Editing a minibinder against a bacterial Mut7-C RNAse domain-containing protein

Target sequence: MVFAADSMLGRLARWLRVMGHDVLFQSGYDIGDLRRFSSEGRIVLSRKKSLMGEDIRLIFIRSDKVREQLIEVDSVTGLRKCATEWFSRCIECNYLLEKADPEGWGEGIPEYVFYNMRGKIRRCPACGRFFWPGSHRKRMEEQLKKWGF

Starting binder sequence: MSRSARERRERNRRRKEEVRRELPDLPPRQMAILEAAVQEYSDYLDLMGPSFFDAFIEAALENYRRGGTIDIEEVLALADKKNAESDDDDDD

The site includes helical target residues R11, R14, W15, V18, S135, H136, R139 and M140, with I91 and E92 in a loop and R129 on a strand. The binder meets it through helices 1, 2 and 4. Every structure and binding outcome here is computed rather than measured. Each design is compared with the best design so far, initially the starting binder.

1. Swap in R to I at position 3 and D to K at position 89, and predicted binding stays about the same. Binder R3 in helix 1 only grazes target S27, and D89 in helix 4 rests against target K65. Neither replacement keeps a steady contact, which suggests that these contacts matter little.

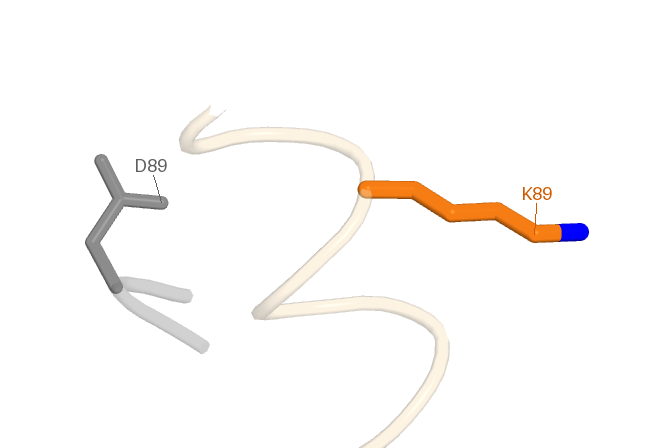
D to K at position 89, with the old binder overlaid on the new pose and no target residue near enough to draw; close-ups show old side chains gray, new ones orange and target residues blue. Dashes in these pictures mark polar contacts in a single prediction; only those that persist from model to model count as bonds in the text.

2. For D to Y at position 43, the predicted effect on binding is unfavorable. In helix 2, D43 touches target I91 and forms a salt bridge with R129. The tyrosine reaches target I91, R129, F131 and M140 but has no charge, and binder S4 and E40 lose hydrogen bonds. Broader contact apparently cannot replace the charge pair.

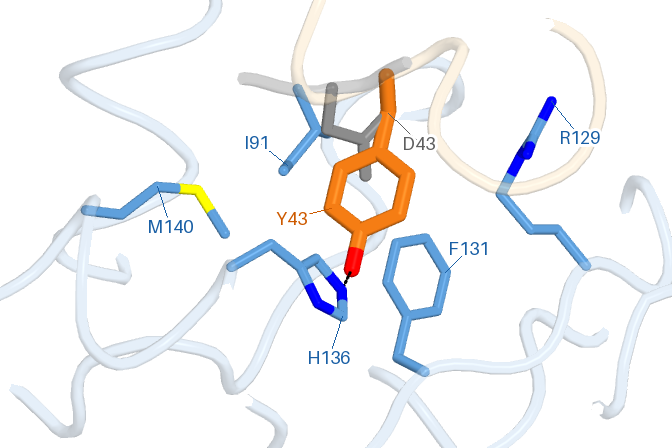
D to Y at position 43, beside target I91, R129, F131, H136 and M140.

3. When G to N at position 49 and E to M at position 73 are modeled, the complex is destabilized. Loop position 49 just brushes target R11 either way. In helix 4, methionine loses the hydrogen bond to target S135 and the salt bridge to R139 that E73 makes. That is the likelier cause, though the edits are not separated.

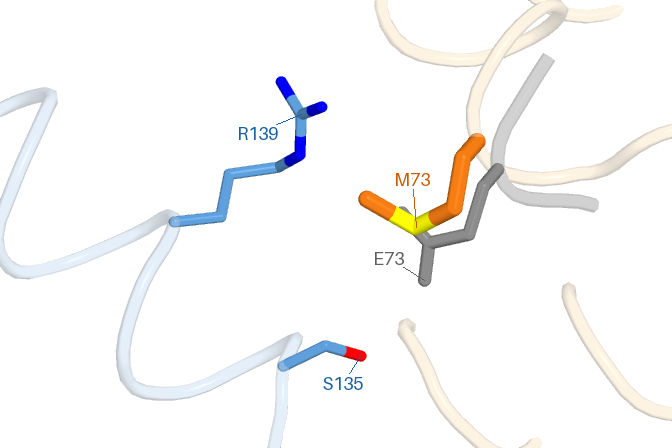
E to M at position 73, beside target S135 and R139.

4. With M to H at position 48 and D to W at position 90, the computed outcome is negative for binding. Like methionine, H48 in helix 2 touches target Q143 and hydrogen-bonds through its backbone to R11. Tail position 90 has no steady contact either way, so the contacts leave this result unexplained.

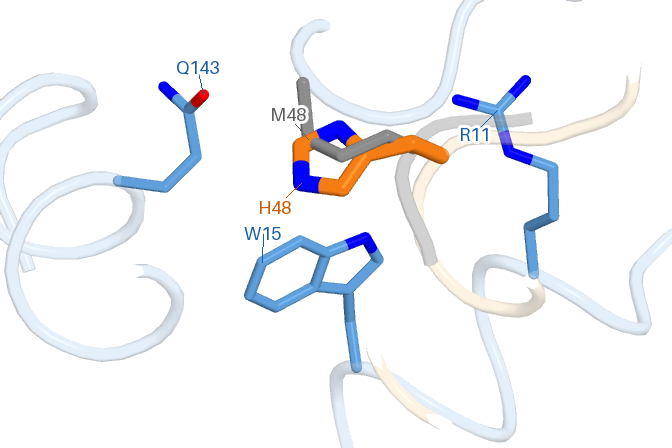
M to H at position 48, beside target R11, W15 and Q143.

5. The binder bearing R to E at position 8 and Y to H at position 44 is predicted to stick about as well as the best design so far. In helix 1, E8 replaces a like-charge encounter with target R129 by a salt bridge and also touches E92. The smaller H44 ring still lies against target R139 and M140. The edits may each be neutral, or they may cancel.

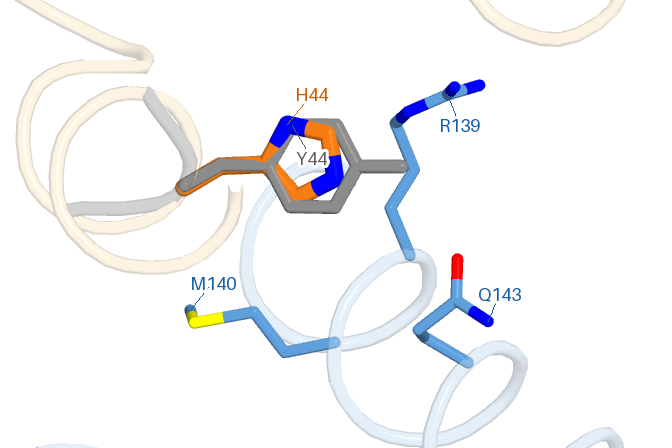
Y to H at position 44, beside target R139, M140 and Q143.

6. The predicted binding call for A to E at position 77 is no change. This helix 4 position only skims target R139, before and after. Opposite charges could attract here, but no salt bridge forms.

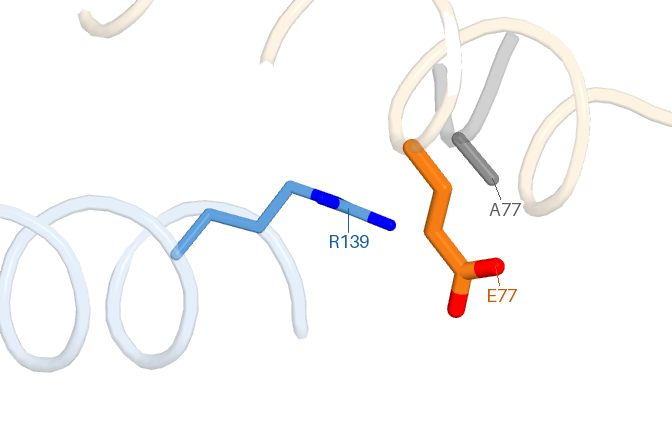
A to E at position 77, beside target R139.

7. Swap in D to Y at position 89 and D to N at position 92, and expected binding is about level. Y89 gives up the contact with target K65, while tail position 92 has no steady partner either way. Again, the K65 contact looks dispensable.

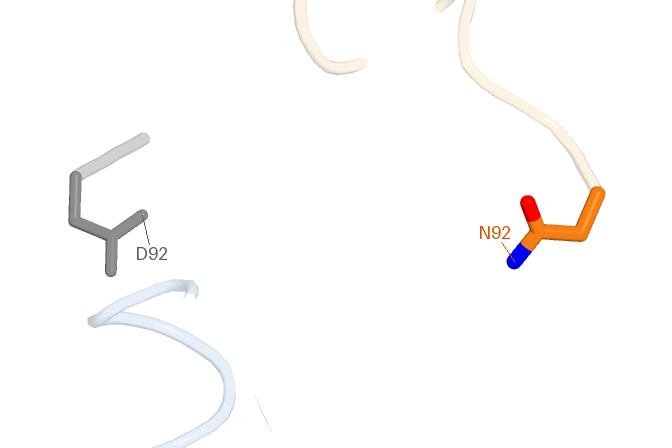
D to N at position 92, with the old binder overlaid on the new pose and no target residue near enough to draw.

8. For A to Y at position 77, the predicted effect is neutral. Even this large ring only grazes target R139. Hydrogen bonds from binder S4, E40 and E73 to target E92, Y112 and S135, respectively, disappear without evident cost. That points toward the lost salt bridges as the trouble in designs 2 and 3.

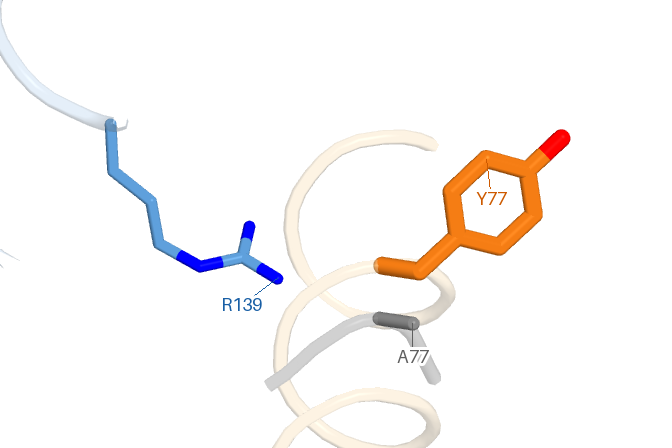
A to Y at position 77, beside target R139.

9. When A to V at position 77 is modeled, the complex is essentially unaffected. Valine also just brushes target R139, and binder S4 again loses its hydrogen bond. Acidic, aromatic and branched side chains all fare like alanine, probably because this position lies at the interface's edge.

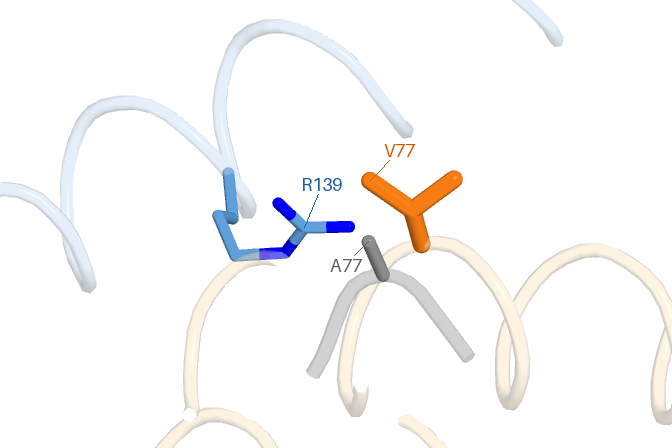
A to V at position 77, beside target R139.

10. With D to E at position 80 and D to S at position 91, the computed outcome is positive for binding. E80 in helix 4 keeps the salt bridge to target R139 with a longer side chain. Tail position 91, previously without a steady partner, now lightly touches target D64. Better reach or less negative charge near D64 could help, but neither edit is isolated. Both carry forward in the new best design so far.

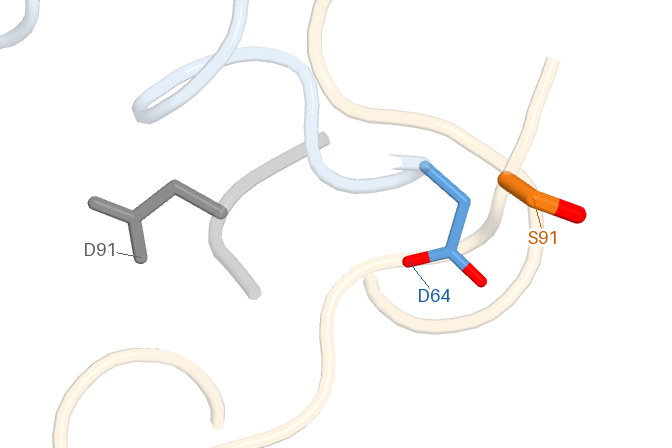
D to S at position 91, near target D64, with the old binder overlaid on the new pose.

11. The binder bearing L to I at position 76 and D to Q at position 90 is predicted to stick about as well as the best design so far. In helix 4, isoleucine lies against target R139 as leucine does. Position 90, now hydrogen-bonded to target R11, keeps that bond, as expected for one made by the backbone.

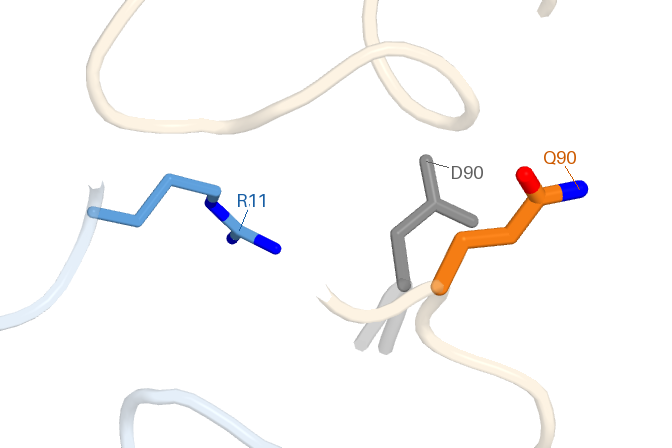
D to Q at position 90, beside target R11.

12. The predicted binding call for L to R at position 76 and D to L at position 92 is a loss. R76 puts a positive charge beside target R139, and binder E73 loses its bonds to R139 and S135. D92 here hydrogen-bonds to the backbone of target G10, R11 and L12, whereas leucine makes no steady contact. Repulsion, the lost tail contacts or both could be responsible.

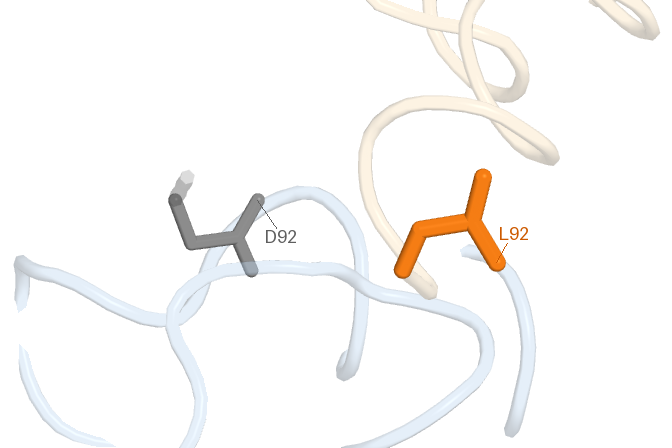
D to L at position 92, with the old binder overlaid on the new pose and no target residue near enough to draw.

13. Swap in R to A at position 8, and the binder ends up stronger in the prediction. R8 presses against the like-charged target R129. Alanine instead touches target E92, and binder A5 gains contact with C127. Removing a bulky, repelling side chain plausibly lets helix 1 settle closer. E8 also removed the repulsion, without a predicted gain, but it is larger and came with a second edit. A8 carries forward in the new best design so far.

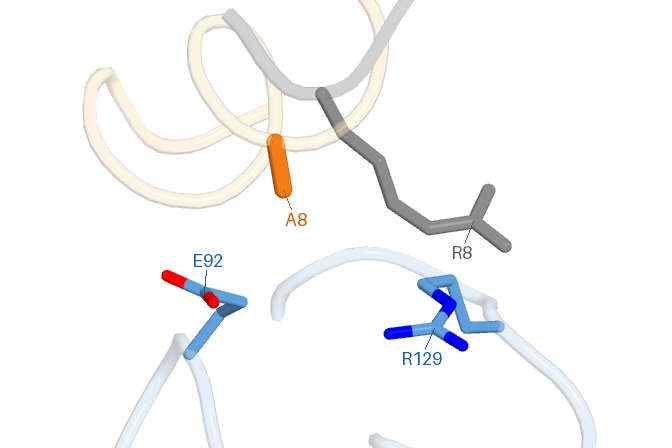
R to A at position 8, beside target E92 and R129.

14. For L to M at position 76, the predicted effect is neutral. Methionine rests against target R139 as leucine does. Either nonpolar side chain can presumably cover the hydrocarbon part of that arginine.

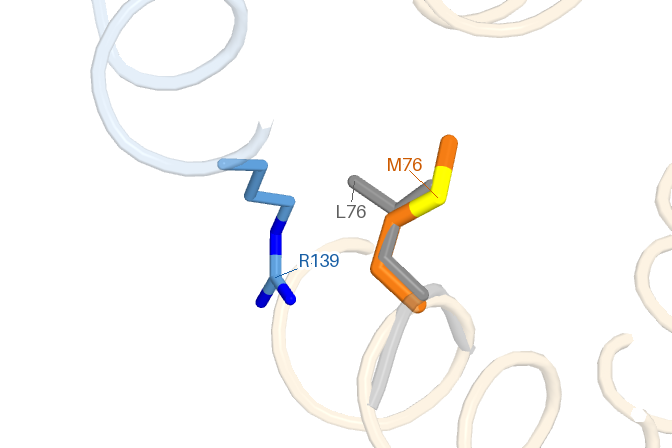
L to M at position 76, beside target R139.

15. When A to G at position 59 and L to M at position 76 are modeled, the complex is largely unaffected. M76 again touches target R139. Position 59 in helix 3 has no steady target contact either way, and glycine seems tolerated although it generally weakens helices.

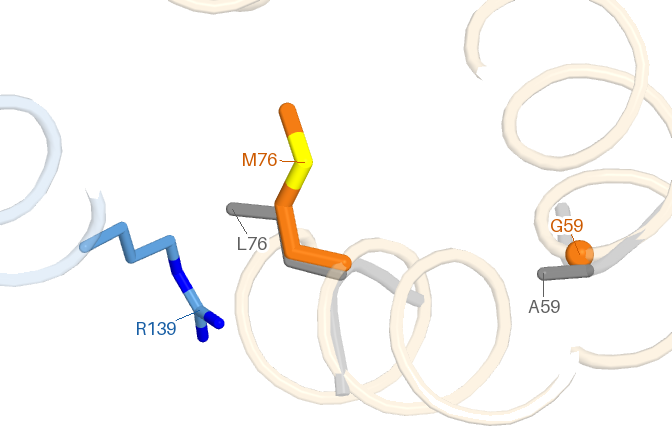
L to M at position 76, from the design that also has A to G at position 59, beside target R139.

16. With Y to L at position 41 and D to F at position 92, the computed outcome is negative for binding. Y41 in helix 2 hydrogen-bonds to target S135 and lies against S135 and H136. Leucine, lacking ring and hydroxyl, only grazes H136. F92 loses just a faint contact with target D64, so position 41 is the likelier cause, though it is not isolated.

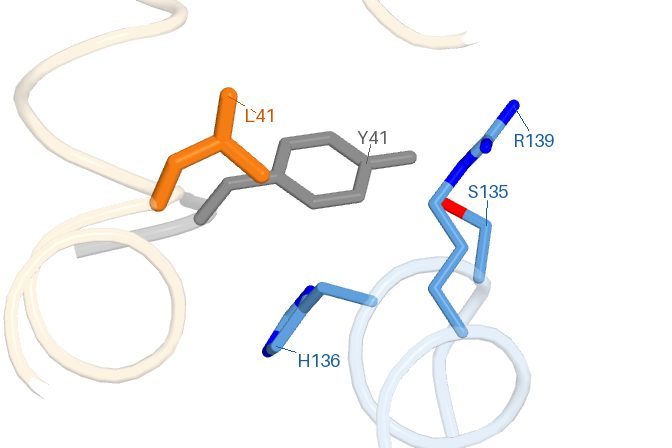
Y to L at position 41, beside target S135, H136 and R139.

17. The binder bearing L to V at position 47 and A to L at position 84 is predicted to stick about as well as the best design so far. The shorter V47 in helix 2 no longer reaches target V18, but keeps contact with R14, W15 and M140 and its backbone hydrogen bonds to R11 and W15, which may suffice. Position 84 in helix 4 has no steady contact either way, and binder A5 leaves target C127.

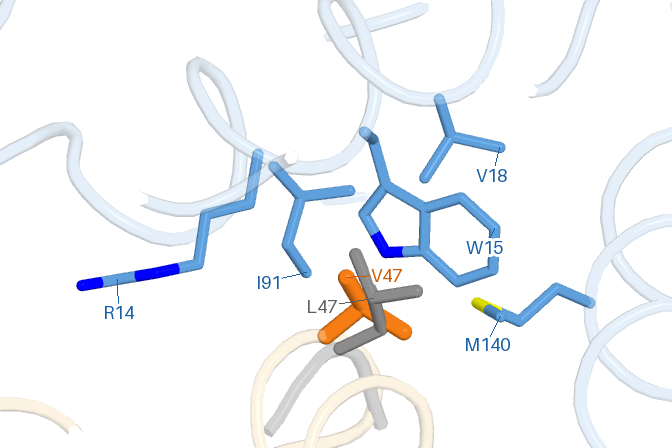
L to V at position 47, beside target R14, W15, V18, I91 and M140.

The overall best is design 13, with R to A at position 8, D to E at position 80 and D to S at position 91. It is predicted to bind better than the starting binder, and its modeled interface is confident.

Final binder sequence: MSRSAREARERNRRRKEEVRRELPDLPPRQMAILEAAVQEYSDYLDLMGPSFFDAFIEAALENYRRGGTIDIEEVLALAEKKNAESDDDDSD

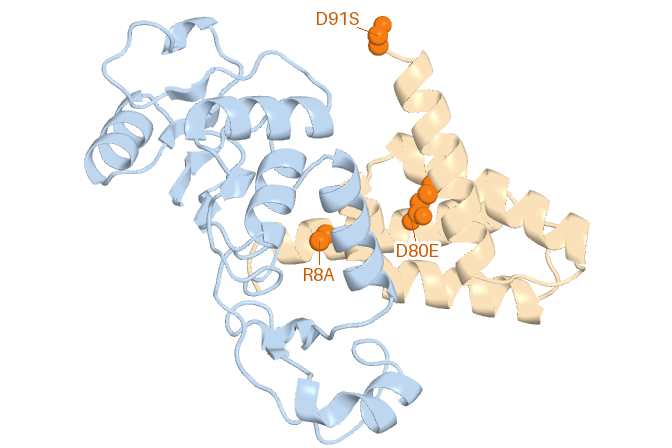
The final complex, with the target pale blue, the binder pale orange and side chains that differ from the start as orange spheres.

The predictions favor a binder that meets this target's arginines with acids: D43 at target R129, and E73 and E80 at R139. Binder position 76 suits a nonpolar side chain, whether L, I or M, and position 8 favors small, uncharged alanine. Helix 2 supplies much of the remaining interface, with Y41 at target S135 and H136, a ring at position 44 against R139 and M140, L or V at position 47 against W15 and M140, and M48 at Q143. Binder position 77 is permissive, and the tail's shifting contacts are a less dependable guide.

The predictions argue against trading the acid at position 43 for bulk or placing a positive charge beside target R129. More tentatively, because the evidence comes from paired edits, they discourage arginine at position 76, replacing Y41, M48 or E73, and large hydrophobic residues at tail positions 90 and 92.